The target is a DUF4180 domain-containing protein from Leptospira adleri. Its site consists of two helical stretches and the loops that follow them, and the binder is a helical miniprotein of 91 residues.

Target sequence: MKEIMTEKGMFALFQEGEIYLEDPNSFLEAAYSTSSETMIFSKSNFHEKFYDLRSGFAGEILQKIANYKLRMIILGDFSEYNSKSFQDFIYESNQSGKVIFASDLEEALKLLR

Starting binder sequence: HRRRRRRRLREELAGYTLEELEALHRRTRFELYQVMKRYGLTAEANELFAEADKALEKINAEDNEELRKELLMQLIEDLREAIEEVRRANQ

Computed backbone of the complex, before any changes:
Amino acid sequence: MKEIMTEKGMFALFQEGEIYLEDPNSFLEAAYSTSSETMIFSKSNFHEKFYDLRSGFAGEILQKIANYKLRMIILGDFSEYNSKSFQDFIYESNQSGKVIFASDLEEALKLLR
Amino acid sequence: HRRRRRRRLREELAGYTLEELEALHRRTRFELYQVMKRYGLTAEANELFAEADKALEKINAEDNEELRKELLMQLIEDLREAIEEVRRANQ
């Protein structure tokens, strides 16, 4: 994990392959590894079930984010997930400004609140 | 000693906003986790934090903001005491 300074504060950057988020505990361990409220992950850092809303995994992570008052950025290409439910989820999540799905950090910074 | 420190901490935090207390809570958890990890206590940290999470859920559900602040200050105090205990026990 690398801490980076941005225009919106100090973020904890996890590089691709650096961490594997397969359950809520692995996510909380990542959150506890930094004093930053904002973490940056790559799409591939999450177990694929995160992107299957029926698994409930995304909901569990969002609950932890809300409870701990965190923010999260997930960088990658999400075009393969073109179901209406997933697209609605990304749209609502980006509108909240707390959990951002974006292609790169510059785009994410525009959406983050 | 402990009673005096808790009173001083409460006096210091009395002027904090809820947002400032939330930020302090996250920093305090980070510090506690780092101390416990240093001593190979990450499994114990996960168990302790699971209990602290239950308390935090109740705090976040409390409608009275002043009561939420009071409970959050108490949680922060308990975590700071845990940090001191872990350091003392593993020196």

On binder helix 2, E22 lies against target K69, R26 pairs with E37, R29 meets Y68, F30 covers S33 to S35, and Y33 and Q34 engage Y32. On helix 3, F49 meets target Y32, D53 hydrogen-bonds to Y68, and L56 and N60 contact N67. All structures and binding effects here are computed, not measured. Each candidate makes replacements in the best binder so far, the template, and is compared with it.

R29D+F49Y is predicted to be harmful. Binder D29 keeps the hydrogen bond and packing with target Y68 and adds a bond to Y32, but Y49 gives up the packing of F49 on Y32 and only grazes Y68. Binder F30 also slips off T34 and S35, and Q34 releases the Y32 backbone. These losses may outweigh the gains, which include a salt bridge from binder K37 to target E29.

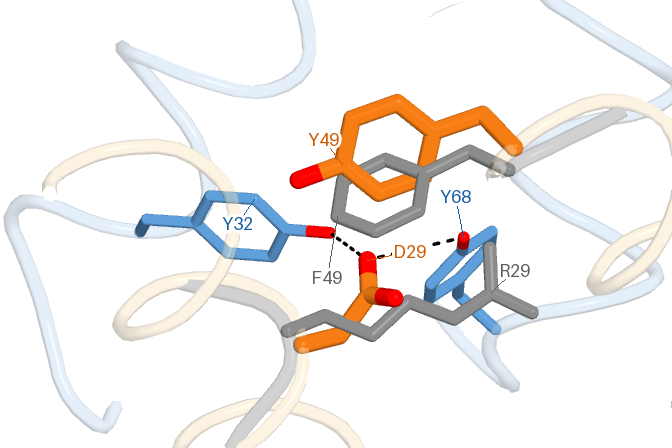
R29D+F49Y near target Y32 and Y68, with the old binder laid onto the new pose, old side chains in gray, new ones in orange and target residues in blue. In every panel, a dashed line is a polar contact in that particular model; the description keeps to bonds found in a majority of the models.

F30E+L56Y is predicted to be very harmful. In the template, F30 covers target S33 to S35 and L56 rests on N67, whereas the candidate cannot be placed reliably. Burying a charge at 30 or crowding a ring into 56 could each be responsible.

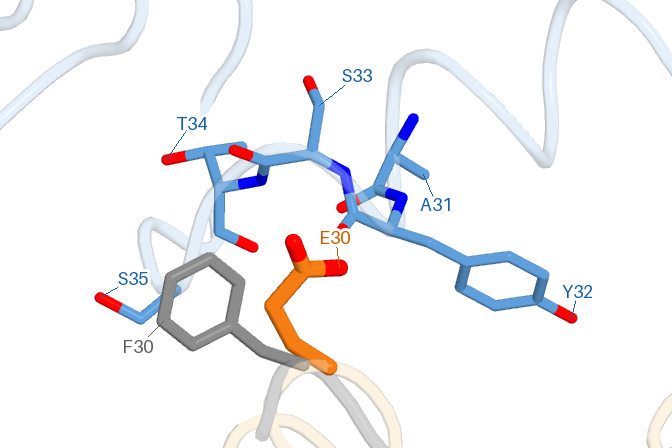
F30E laid onto the template's pose, beside target A31 to S35.

For D53W+E57Y, the predicted effect is severely harmful. Binder D53 had hydrogen-bonded to target Y68, while E57 only brushed N67. No dependable complex emerges, but exchanging a small, engaged carboxylate for a bulky indole seems the likelier cause.

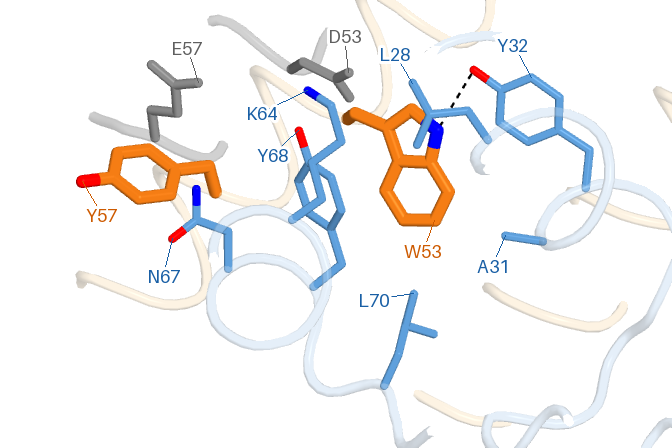
D53W+E57Y among target residues including Y32, K64, N67 and Y68.

R26K+F30M is expected to do great harm, and its position on the target is uncertain. Binder R26 had bridged target E37 and the backbone of Y68 and K69. Lysine keeps the charge but lacks arginine's broad array of hydrogen-bond donors, and methionine replaces the ring over S33 to S35. Their effects cannot be separated.

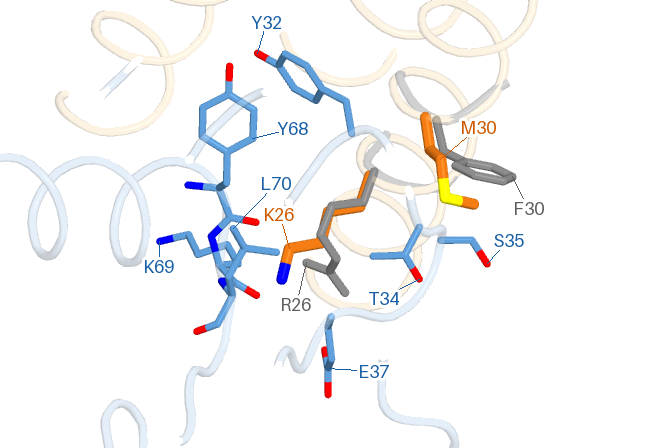
R26K+F30M laid onto the template's pose, near target T34, S35, E37, Y68 and K69.

F30L alone is predicted to be strongly harmful. The phenyl ring that lay across target S33, T34 and S35 is gone, and no trustworthy arrangement results. Hydrophobic character by itself appears insufficient against this polar stretch, where a branched leucine may fit poorly.

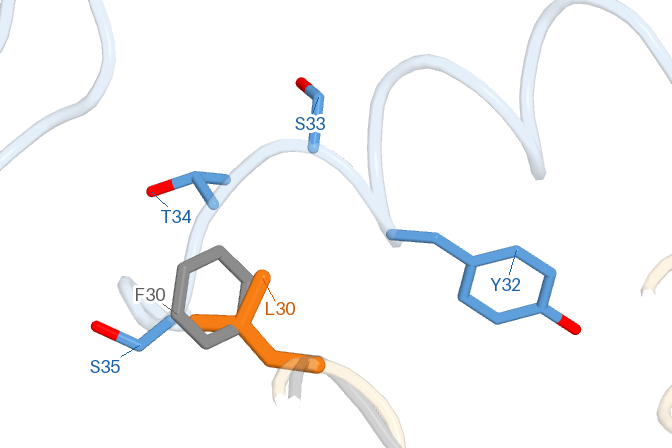
F30L laid onto the template's pose, beside target Y32 to S35.

The prediction for E22Q+Q34E is harmful. Binder Q22 still leans on target K69, but E34 loses the hydrogen bond to the Y32 backbone, plausibly because glutamate cannot donate one as glutamine does. Binder R26 and R29 also lose hydrogen bonds around Y68 and K69, and gains at binder D53, including a salt bridge to K64, apparently do not compensate.

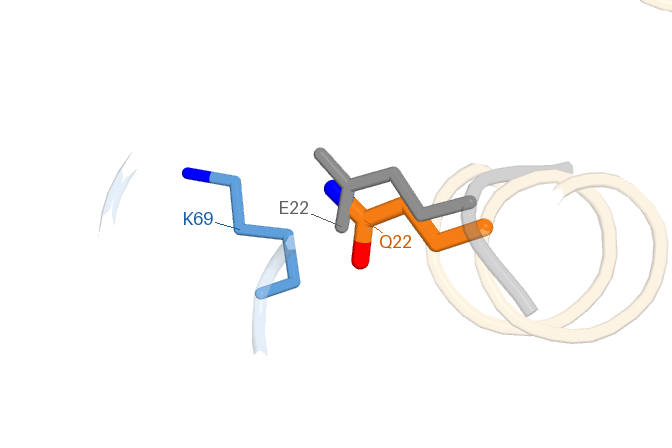
E22Q beside target K69.

R29F+E57Y is predicted to be harmless but brings no gain, so the template stays. Binder position 29 trades its hydrogen bond and packing with target Y68 for packing against Y32. The backbones of binder Y57 and D53 bond to N67, and D53 pairs with K64, perhaps balancing that loss. Tolerance of E57Y here points to D53W as the earlier problem.

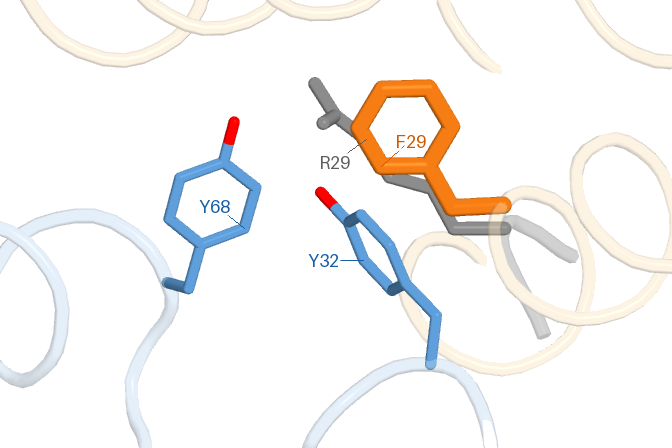
R29F with target Y32 and Y68.

L56Q is predicted to be highly harmful. Binder L56 had nestled against target N67, and with glutamine no reliable binding geometry is found. A polar amide costs more to remove from water than leucine does, which may explain the preference.

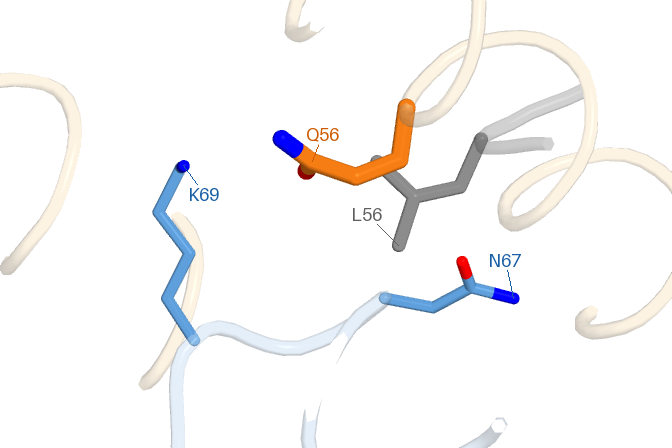
L56Q near target N67 and K69.

With R26Y+Y33M, the computed effect is very harmful and the docking is unresolved. Tyrosine cannot reproduce the salt bridge from binder R26 to target E37, and methionine removes the aromatic ring that met target Y32. Either loss could matter.

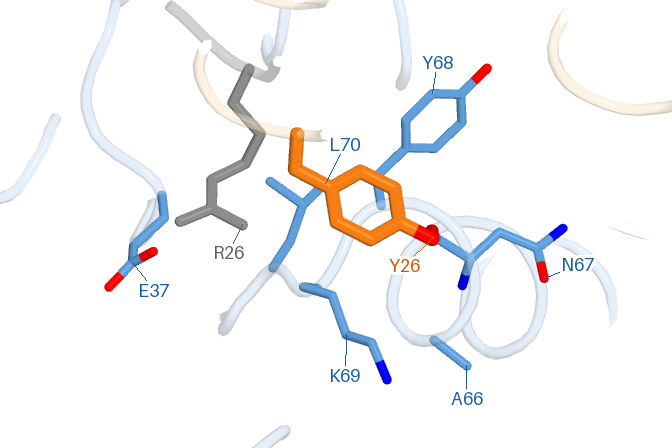
R26Y near target E37 and A66 to L70.

E57Q+N60I is predicted to be harmful. Binder position 57 remains at the fringe of target N67, while I60 merely rests against that residue, where N60 had hydrogen-bonded to its side chain and backbone. Losing this amide pairing is the likelier cost, despite new contacts from binder R29 to Y32 and D53 to K64.

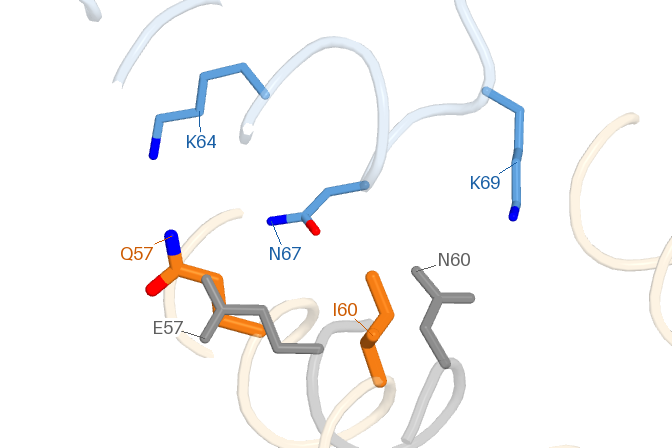
E57Q+N60I with target K64, N67 and K69.

F30M+Y33L comes out as severely harmful in the prediction. Aliphatic chains replace the binder rings that covered target S33 to S35 and Y32, and no credible complex remains to inspect. A poorer shape match is plausible at either position.

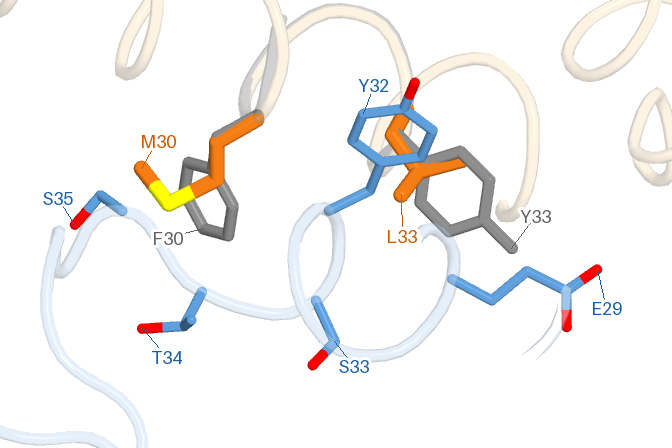
F30M+Y33L laid onto the template's pose, near target E29 and Y32 to S35.

R26G is predicted to be very harmful, leaving the binder without a settled placement. It removes the side chain that linked target E37 to the backbone of Y68 and K69. This single replacement suggests that the template depends on R26, although glycine may also weaken helix 2.

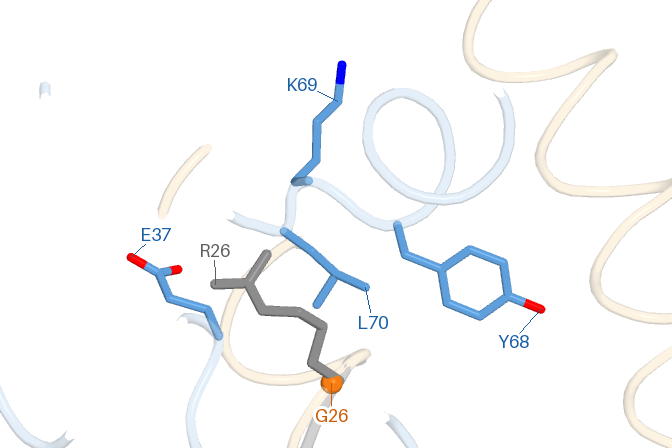
R26G near target E37, Y68, K69 and L70.

F30S is predicted to be helpful, and the candidate becomes the template. In place of the ring spanning target S33 to S35, binder S30 hydrogen-bonds to the Y32 backbone and touches T34. Binder R26 shifts from the backbone of Y68 and K69 to that of S35, while R29 loses its hydrogen bond to Y68 and settles against Y32. A small hydroxyl side chain may let the helix seat differently, in a way that the longer leucine, methionine and glutamate do not.

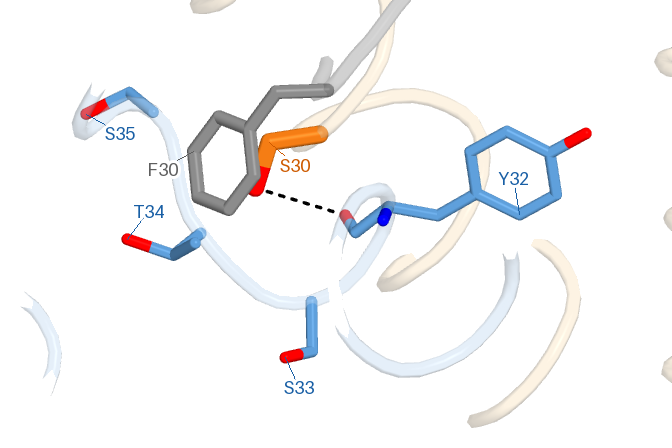
F30S beside target Y32, S33, T34 and S35.

L56Q, now made in the S30 template, is predicted to be harmful. Binder Q56 lies against target N67 and Y68 just as leucine did. The backbone of binder E57 loses its bond to N67, although E22 gains a salt bridge to K69 and Y33 reaches S33. The penalty is milder than before but again suggests a preference for a nonpolar side chain.

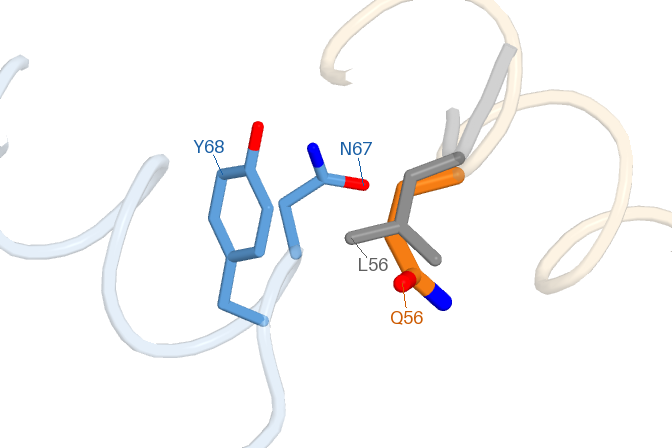
L56Q with target N67 and Y68.

For E22H+D53E the prediction is helpful, and both replacements are carried forward. Binder H22 stays against target K69. E53 gives up the hydrogen bond to Y68, keeps its packing there and forms a salt bridge with K64, which its extra methylene may bring within easier reach. Binder R26 loses its salt bridge to E37 and E57 its backbone bond to N67, so the contacts are mixed, and neither replacement can be credited alone.

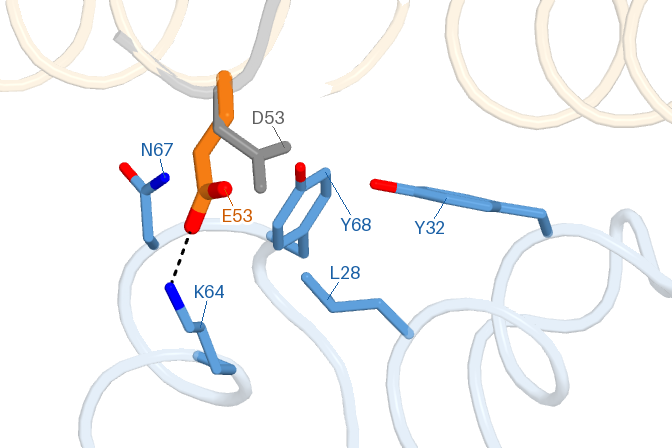
D53E among target L28, Y32, K64, N67 and Y68.

N46Q is predicted to be harmless, with essentially no change, and is not kept. Either amide at binder position 46 hydrogen-bonds to target E29. The longer side chain and an added contact from binder Y33 to S33 seem to matter little.

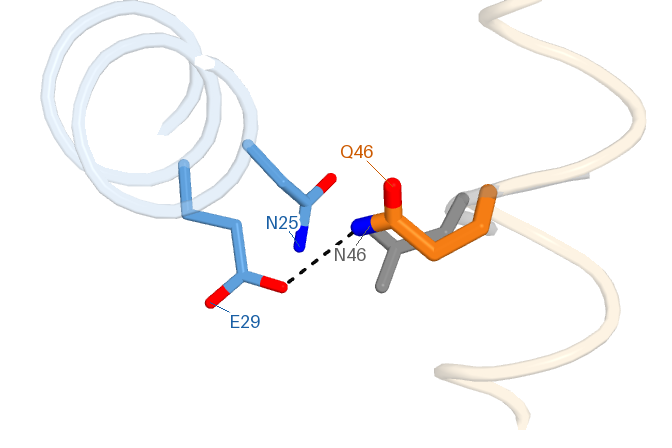
N46Q near target N25 and E29.

Y33W+V35L is predicted to be helpful, and the pair enters the template. Binder W33 keeps the contact with target Y32 and extends over E29, while binder N46 loses its hydrogen bond to E29. The broader indole is a plausible source of the gain. Binder position 35 has no lasting target contact before or after, but leucine favors helices more than valine does and could also contribute.

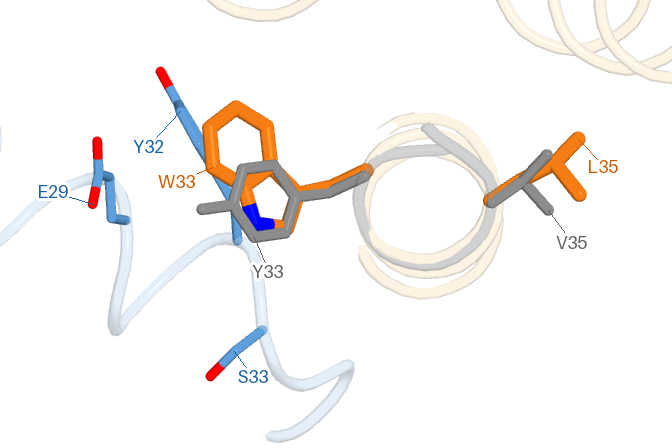
Y33W+V35L with target E29, Y32 and S33.

N46M+F49L has a harmful predicted effect. Binder position 46 loses an already faint contact with target E29, L49 still meets Y32, and the E57 backbone regains its bond to N67. These contacts do not explain the result, though leucine may match Y32 less well than a phenyl ring does.

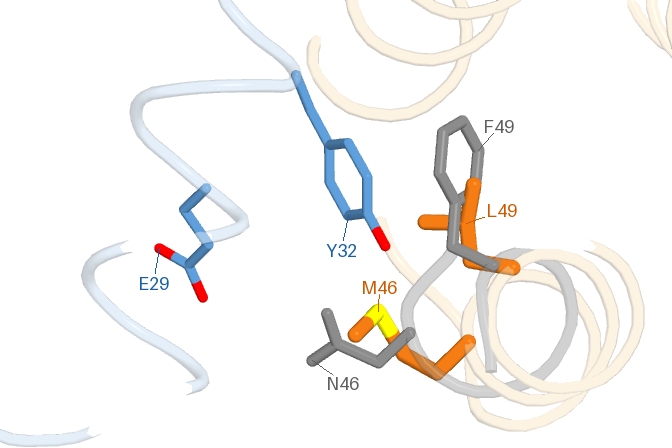
N46M+F49L with target E29 and Y32.

The best design overall carries E22H+F30S+Y33W+V35L+D53E. It is predicted to be far better than the starting binder, and its interface is modelled with confidence.

Final binder sequence: HRRRRRRRLREELAGYTLEELHALHRRTRSELWQLMKRYGLTAEANELFAEAEKALEKINAEDNEELRKELLMQLIEDLREAIEEVRRANQ

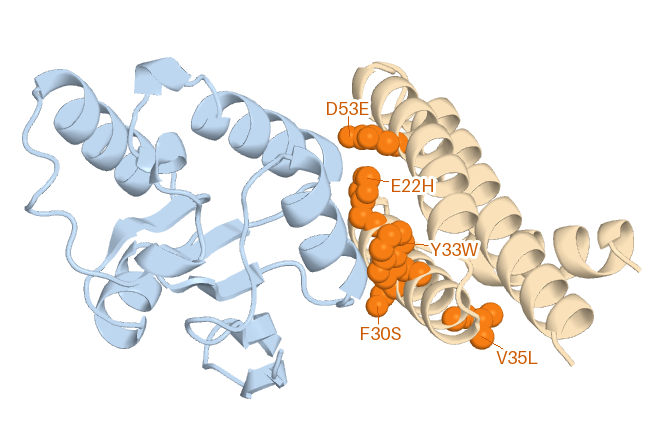
The final complex, with the target in pale blue, the binder in pale orange and side chains that differ from the start as orange spheres.

The predictions favor a binder that surrounds target Y32 and Y68 and hydrogen-bonds to the backbone nearby. On binder helix 2, this means a small serine at 30 for the Y32 backbone, arginine at 26 for the loop around S35 and E37, and glutamine at 34 for the S33 backbone. A broad aromatic at 33 covers target E29 and Y32, with tryptophan favored in combination with L35. Binder R29 lies against both tyrosines and H22 against K69. On helix 3, the favored set is phenylalanine at 49 against target Y32, glutamate at 53 reaching K64, leucine at 56 against N67 and Y68, and asparagine at 60 pairing with N67.

Single replacements argue against glycine at binder position 26, leucine at 30 and glutamine at 56. Paired replacements also caution, less directly, against acids at 29, 30 or 34, methionine at 30, bulky rings at 53 or 56, and giving up the aromatic at 33, the phenylalanine at 49 or the amide at 60. Along the target's polar stretch from S33 to S35, the predictions favor a small hydrogen-bonding side chain over hydrophobic bulk.